Side-chain edits in a minibinder designed against an Ornithinimicrobium cryptoxanthini response regulator

A helical tyrosine, next in sequence to an arginine, marked the binding site on the target, a response regulator from Ornithinimicrobium cryptoxanthini. Beside it lay a nonpolar patch bordered by glutamates and a short loop. A 90-residue minibinder was modelled against this surface. All structures and changes in binding described here were computed predictions, and none was measured experimentally.

Target sequence: MDVRVLLVDDQPRYMQALASVVGETVGFTVVGQAGTGEECLRLAPTLRADLVLLDVNLPGLDGVEVARRLRGGDAPPVVVLLSTYDEEAGERFVVESGANAYVTKSAFAPELLTRMWARWSA

Starting binder sequence: MRRLKRLTEEDLRRIIREDIDTFQLLYNQYTYEMRKGENIEEAIRRLFEFLYKFFADLGIEVEIDPDDPEKQKEFLDFVFKTLLEILASQ

Here is the predicted structure of the unmutated complex.
């Protein structure tokens, strides 16, 4: 069965492209899209997301805090943070939130997505 | 329906700069599909259709025959060459 992916980003055009790319990646299905951290927190358990691709810069509740809440729950999803910050900042976000990984938007690609999931699902 | 404007190189550069993460993501998908080498024509068509709609939503018409995969690929190559030039200048 496909990995159930929730996408979280407040930029409509980027979200549209991300949904297309992830949805066309073998083994992955986009089950939802959220434009805010609050919406993400509602949808993740409701949709039974396996993987949450989560932008750090969200209006209102920021992505680091969202990730912390997702990872602190019972049977948490895999959380991968996305943003344009550098890798050093991303490492700090991972430590602060307990997210499984941080990927820059410039490095995100279908092959990377598959490799990341394989590491955590094994 | 309103008259759509034609895509100019100046407009393309501006649009890419305003949505650079989107174009980077599409470029990463394009290169992955080209390296993989399976169903290349379908991959080109889907990506072209995405960009065609993307530009149309901005009021810009891409005048490429939907039945001409060579012209579709030329357009994609042009868009991504422009992206790479912008990235190199940063």
């Amino acid at each position: 069965m496909d990995v159930r992916v929730l996408l979280v980003d407040d930029q409509p055009r980027y979200m549209q492209a991300l949904a297309s790319v992830v949805g066309e990646t073998v083994g992955f299905t986009v089950v939802g899209q959220a434009g805010t951290g609050e919406e993400c927190l509602r949808l993740a358990p409701t949709l039974r997301a396996d993987l949450v691709l989560l932008d750090v810069n969200l209006p209102g509740l920021d992505g680091v805090e969202v990730a912390r809440r997702l990872r602190g729950g019972d049977a948490p999803p895999v959380v991968v943070l996305l943003s344009t910050y550098d890798e050093e900042a991303g490492e700090r976000f991972v430590v602060e939130s307990g997210a499984n990984a941080y990927v820059t938007k410039s490095a995100f690609a279908p092959e990377l997505l598959t490799r990341m999931w394989a590491r955590w699902s094994a | 329906m309103r008259r759509l404007k034609r895509l100019t190189e100046e407009d393309l550069r501006r649009i890419i700069r305003e949505d650079i993460d989107t174009f980077q993501l599409l470029y990463n998908q394009y290169t992955y599909e080209m390296r993989k080498g399976e169903n290349i024509e379908e991959a080109i068509r889907r990506l072209f259709e995405f960009l065609y709609k993307f530009f149309a939503d901005l009021g810009i018409e891409v005048e490429i025959d939907p039945d001409d995969p060579e012209k579709q690929k030329e357009f994609l190559d042009f868009v991504f060459k422009t992206l790479l030039e912008i990235l190199a200048s940063q």

The binder met the target mainly through its second and third helices. Each mutant was made from, and compared with, the best design so far, called the template. All edits were in the binder.

The first mutant carried R46→W in helix 3, where the arginine formed a salt bridge with target E24. Predicted binding was essentially unchanged, and the edit was not kept. The tryptophan lay against target S20, V21 and E24, so added packing may have offset the lost charge pair.

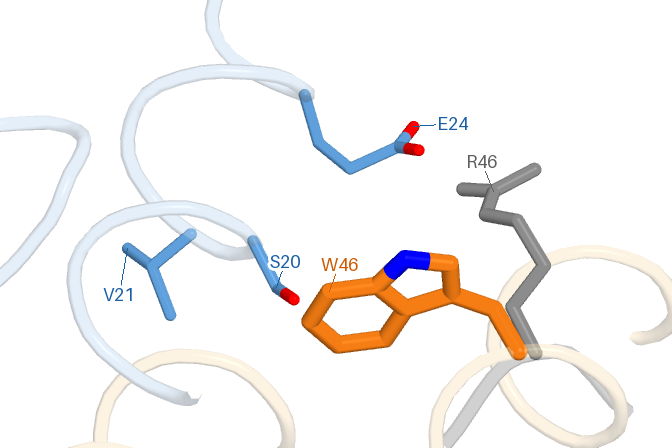
R46→W beside target S20, V21 and E24, with the old side chain in gray, the new one in orange and target residues in blue. Only one of the repeated predictions is pictured each time, with dashes for its possible hydrogen bonds; the description keeps to bonds found in a majority of the models.

Q29→K replaced a helix 2 glutamine that touched target V21 and hydrogen-bonded to target E24. The mutant was expected to be a stronger binder and became the template. The lysine stayed against V21, reached target P110 and formed a salt bridge with E24. It probably suited this spot because its hydrocarbon stem could cover nonpolar surface while its amine met the acid at the edge.

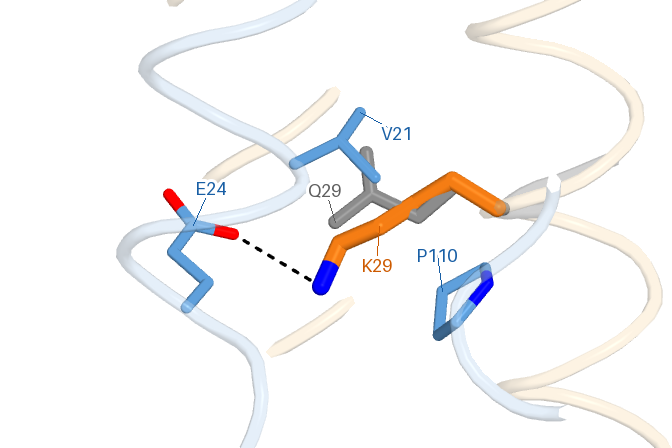
Q29→K with target V21, E24 and P110.

Y32→R + R35→M altered helix 2 further along, where the template's tyrosine rested on target P110 and E111 and its arginine formed a salt bridge with E111. The pair was predicted to impair binding. Binder R32 took over the salt bridge but did not cover P110, M35 made no lasting contact, and binder N28 lost its packing against target A109. Relocating the charge pair apparently did not repay the lost packing, although neither edit was tested alone.

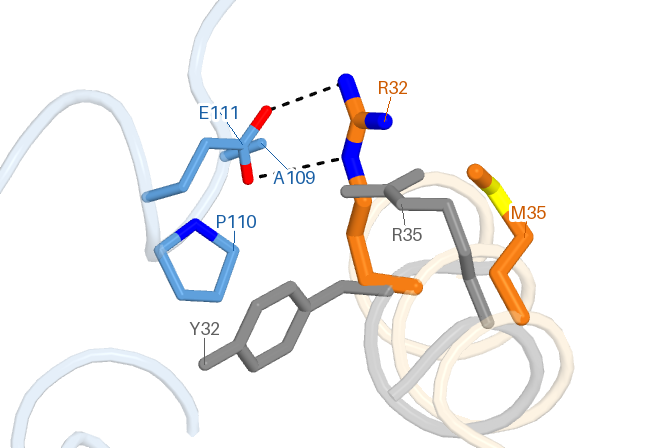
Y32→R + R35→M with target A109, P110 and E111.

D19→N + P66→D changed two loop residues, an aspartate lying against target R13 and a proline with no stable target contact. The mutant was a comparable predicted binder and was not adopted. The asparagine only grazed R13, and position 66 stayed out of the interface, suggesting that close contact from position 19 contributed little.

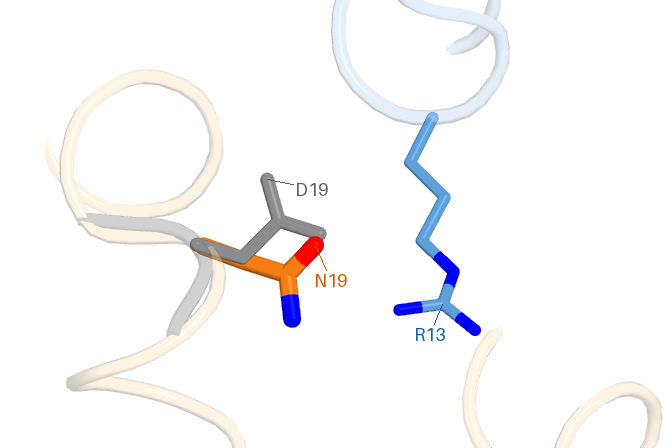
D19→N with target R13.

N28→V + F50→M involved both contact helices. The asparagine hydrogen-bonded to the backbone of target S106 and F108 and touched A109, while the phenylalanine covered target Q16, A17 and S20. This mutant was a far poorer predicted binder. The valine still touched A109 but had no polar side-chain group for the hydrogen bonds, and the methionine scarcely reached the surface that the ring had covered. Elsewhere, binder Q24 left target S106, binder T22 settled against target R13 and Y14, and binder E33 came near the like-charged target E24. Losing either the backbone bonds or the aromatic packing could have unsettled the interface.

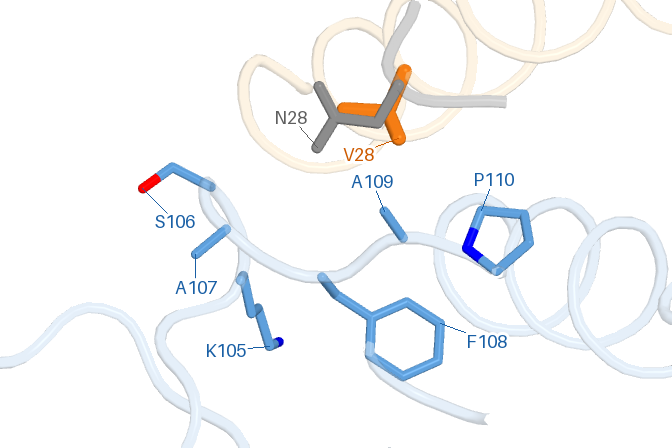
N28→V with target residues K105 through P110.

I64→V + Q72→N shortened a loop residue and a helix 4 residue, neither in steady contact with the target. The edits were predicted to leave binding much as it was and were not retained. Both new side chains likewise stayed out of the interface.

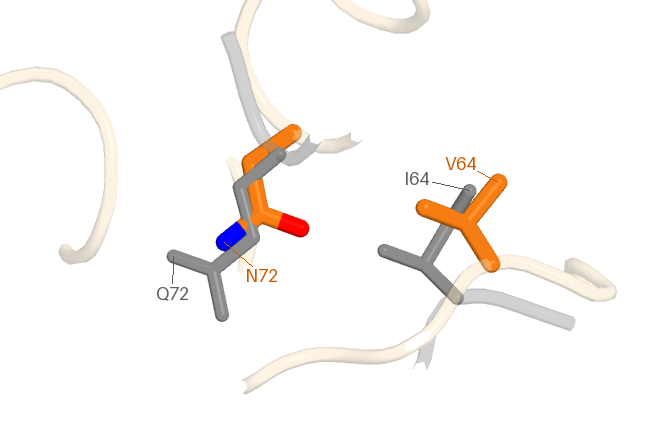
I64→V + Q72→N, with no target residue near enough to show.

R6→P replaced a loop arginine near the binder's N-terminus that had no regular partner on the target. The mutant was expected to bind about as well as the template, which was kept. The proline found no partner either, and the loop seemed to tolerate its rigidity.

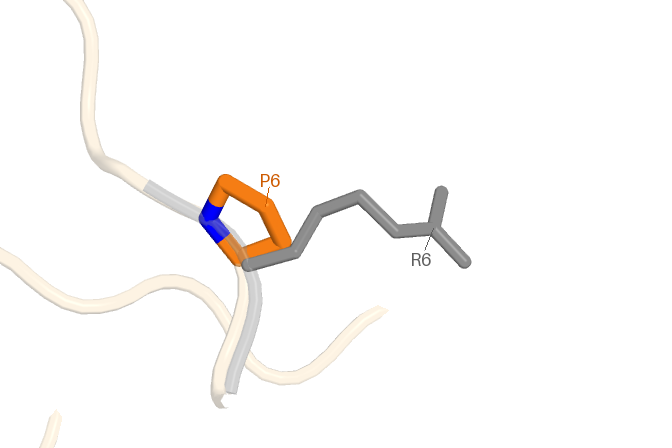
R6→P, with no target residue close enough to appear.

Q24→F + L58→H exchanged a helix 2 glutamine that touched target S106 and a helix 3 leucine that touched target R13. The result was expected to be a weaker binder. Each new residue kept the same partner, so the contacts did not explain the decline or show which edit caused it.

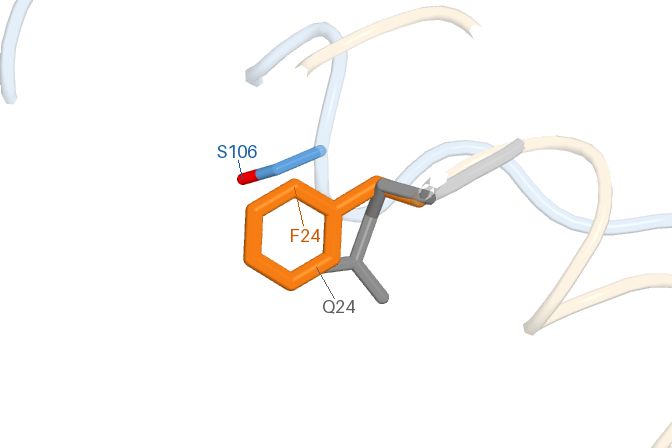
Q24→F with target S106.

P69→V altered a helix 4 proline outside the interface. Predicted binding was little affected, and the template stood. The valine also made no sustained target contact, which probably accounted for the result.

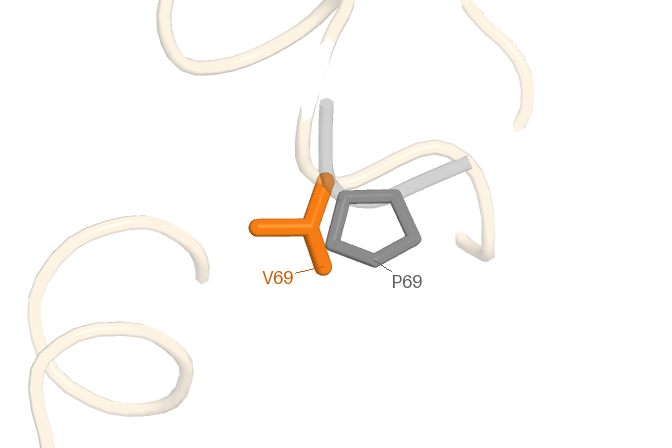
P69→V, with the target too distant to be drawn.

R46→Y replaced an arginine that, in this template, only brushed target E24. The edit was predicted to impair binding. The tyrosine hydrogen-bonded to target S20, including its backbone, and packed against S20 and E24. However, binder K29 lost its salt bridge with E24, and binder L26 lost contact with target A17. The new bonds may have been worth less than the interactions they displaced. Bulk alone was an unlikely cause, since tryptophan had been tolerated here, although that was before K29 was present.

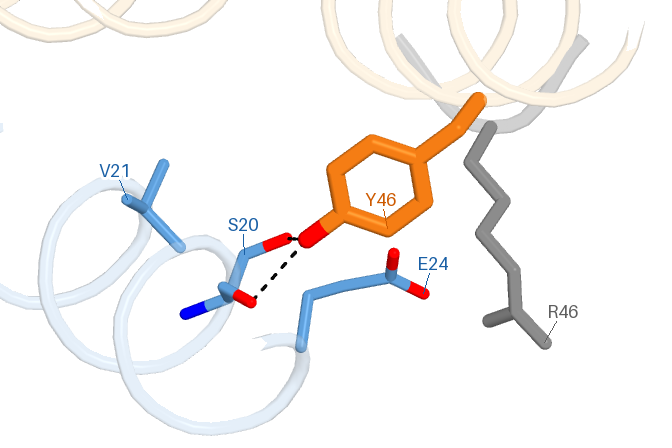
R46→Y with target S20, V21 and E24.

D19→Y + L25→A changed the aspartate beside target R13 and a helix 2 leucine nestled among target Y14, A17, L18, V21 and F108. The mutant was expected to be a much weaker binder. The new tyrosine still lay against R13, and binder D57 gained a salt bridge to that arginine, but the alanine made only faint contact with Y14, A17 and V21. An underfilled hydrophobic pocket was the likeliest cause, though a contribution from Y19 could not be excluded.

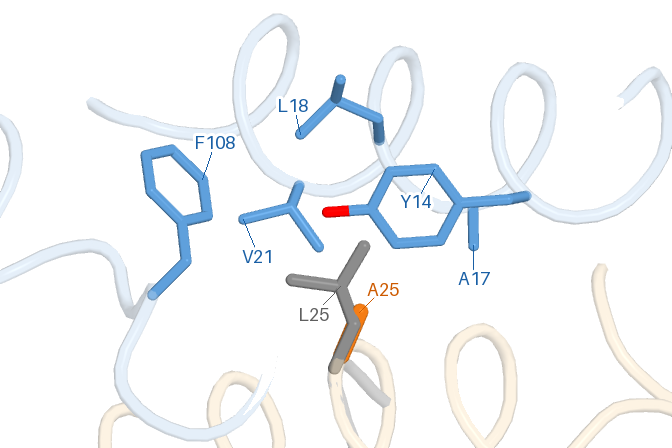
L25→A with target Y14, A17, L18, V21 and F108.

D21→E + R35→I lengthened a helix 2 aspartate that lay against target Y14 and K105 and removed the arginine paired with target E111. This was a similar predicted binder, and neither edit was carried forward. The glutamate kept the aspartate's contacts and added target T84, whereas the isoleucine had no steady partner. The salt bridge from position 35 therefore seemed dispensable, unless the added contact masked its loss.

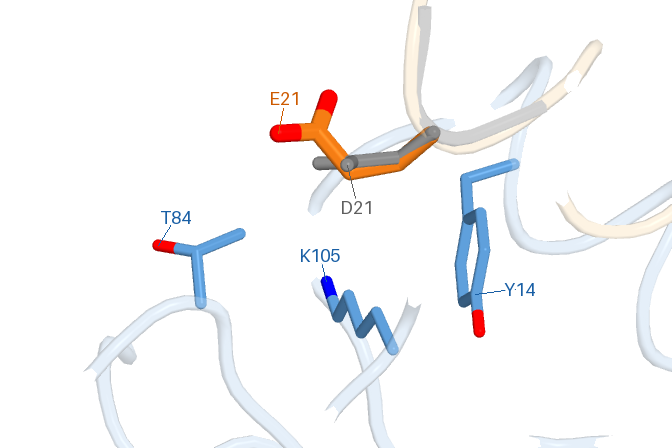
D21→E with target Y14, T84 and K105.

L25→F + F50→Y enlarged the leucine in the pocket between target Y14 and F108 and added a hydroxyl to the ring over target Q16, A17 and S20. Together the edits were predicted to impair binding severely. The binder could not be placed reliably on the target, so no new contacts could be assigned. The pocket may have been too tight for a ring, or the hydroxyl may have fitted poorly against the target helix.

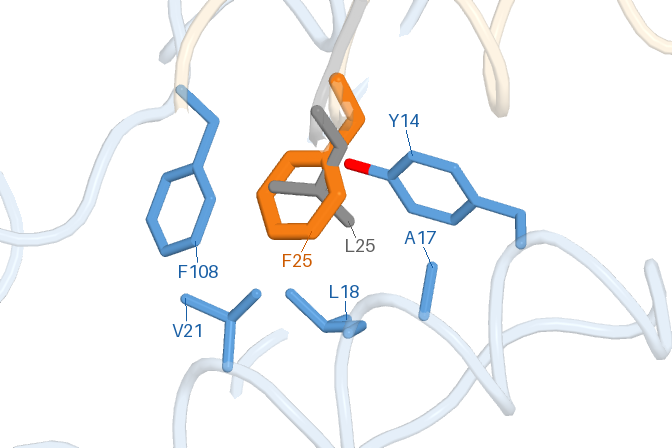
L25→F with target Y14, A17, L18, V21 and F108.

L25→Y + Y32→E replaced the same pocket leucine along with the tyrosine resting on target P110 and E111. The mutant was a much poorer predicted binder. Its position on the target was uncertain, leaving no contacts to interpret. Forcing a large ring with a polar tip into a nonpolar pocket was a plausible cause, but this mutant alone could not separate the edits.

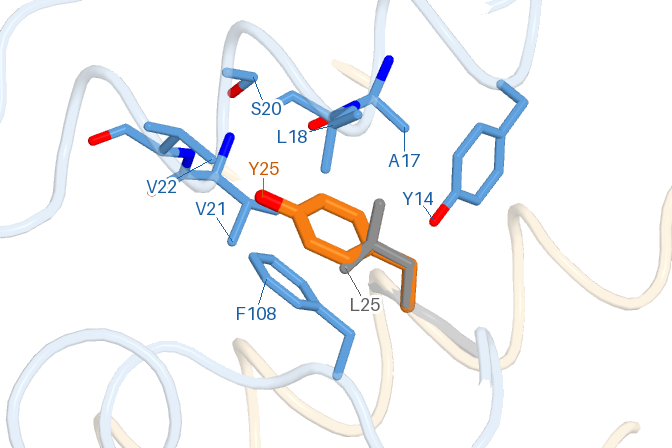
L25→Y, overlaid on the template's pose, with target Y14, A17, L18, S20, V21, V22 and F108.

D21→I put a branched hydrocarbon in place of the aspartate next to target Y14 and K105. It was predicted neither to improve nor to impair binding appreciably, and was set aside. Like glutamate earlier, isoleucine kept those contacts and reached target T84. A negative charge thus appeared unnecessary here, despite the nearby lysine.

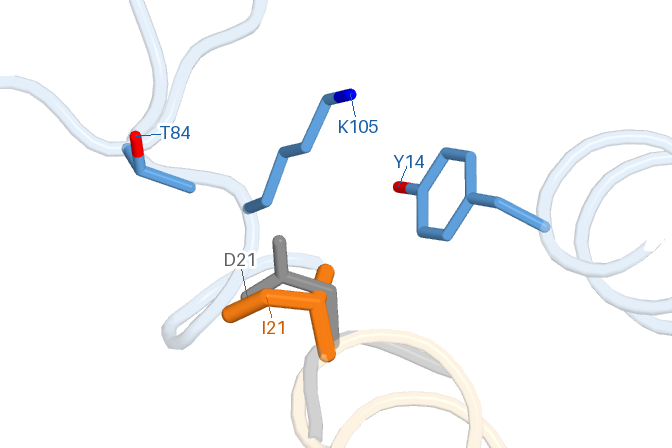
D21→I with target Y14, T84 and K105.

L25→G + R35→F removed the side chain that sat among target Y14, A17, L18, V21 and F108 and replaced the arginine that bridged to target E111. The mutant was expected to be a far weaker binder. No dependable bound arrangement emerged. Glycine would both empty the pocket and loosen helix 2, and because the R35 salt bridge had been lost before without evident cost, L25→G was the more probable cause.

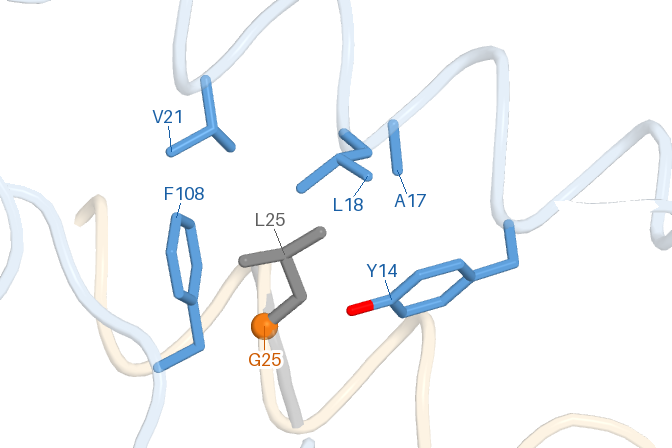
L25→G, overlaid on the template's pose, with target Y14, A17, L18, V21 and F108.

T22→V + Y32→E changed a helix 2 threonine that only skimmed target R13, Y14 and A17, together with the tyrosine on target P110 and E111. The pair was predicted to improve binding, and the mutant became the template. The valine packed against R13 and Y14. The glutamate kept the tyrosine's contacts and added a hydrogen bond to the backbone of E111, while binder L26 lost contact with target A17. Closer nonpolar packing and the backbone bond may have outweighed that loss and the repulsion between binder E32 and target E111, but neither edit could be credited alone. The result also pointed to L25→Y as the main liability in the earlier mutant containing E32.

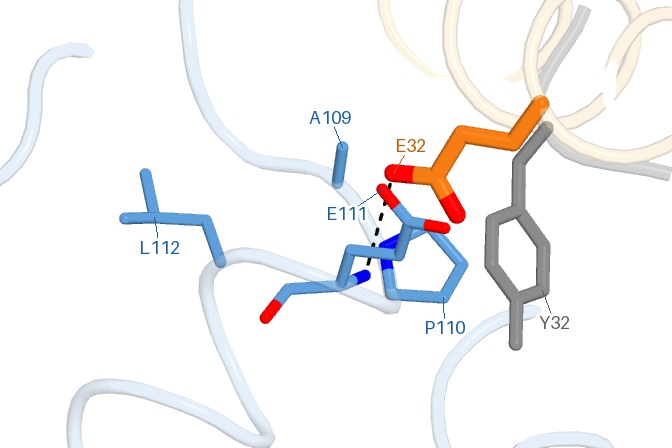
Y32→E with target A109, P110, E111 and L112.

D19→N, this time alone, neutralized an aspartate that in the new template both packed against target R13 and formed a salt bridge with it. The mutant was an about equally good predicted binder and was not kept. The asparagine hydrogen-bonded to R13, which seemed an adequate substitute for the charge pair.

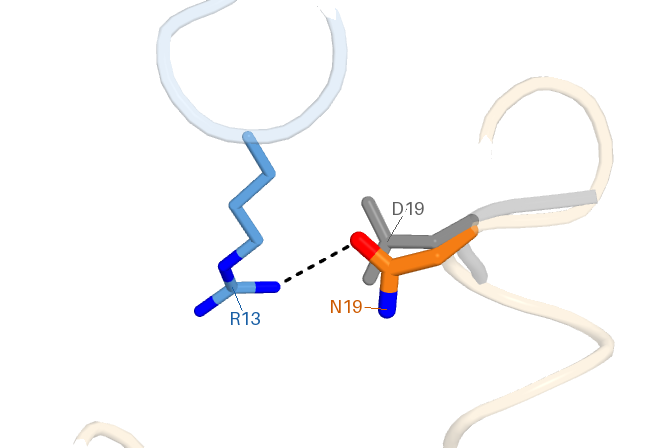
D19→N beside target R13.

The best design overall carried T22→V + Q29→K + Y32→E. It was a better predicted binder than the starting design, and its interface was modelled with confidence.

Final binder sequence: MRRLKRLTEEDLRRIIREDIDVFQLLYNKYTEEMRKGENIEEAIRRLFEFLYKFFADLGIEVEIDPDDPEKQKEFLDFVFKTLLEILASQ

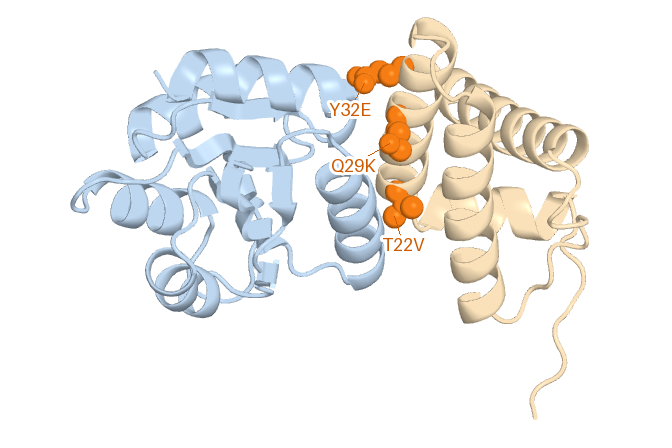
The final complex, with the target in pale blue, the binder in pale orange and the side chains that differed from the start as orange spheres.

Taken together, the predictions favored a binder whose helix 2 placed a leucine, L25, in the pocket formed by target Y14, A17, L18, V21 and F108. Every mutant with a smaller or aromatic residue there was a far poorer predicted binder, although each carried a second edit. The predictions also favored keeping the amide of binder N28 on the backbone of target S106 and F108 and the ring of binder F50 over target Q16, A17 and S20, with the same caveat that neither was edited alone.

Around this core, the clearest preference was for lysine at binder position 29, spanning target V21 and P110 and pairing with E24. Valine at position 22, against target R13 and Y14, and glutamate at position 32, on the backbone of target E111, were favored as a pair. Binder positions 19, 21 and 35 accepted some replacements, and edits away from the interface brought no predicted gain. The changes to avoid, according to the predictions, were shrinking or enlarging L25, the combinations N28→V + F50→M, Y32→R + R35→M and Q24→F + L58→H, and a tyrosine at position 46, whose new hydrogen bonds came at the expense of the salt bridge between binder K29 and target E24.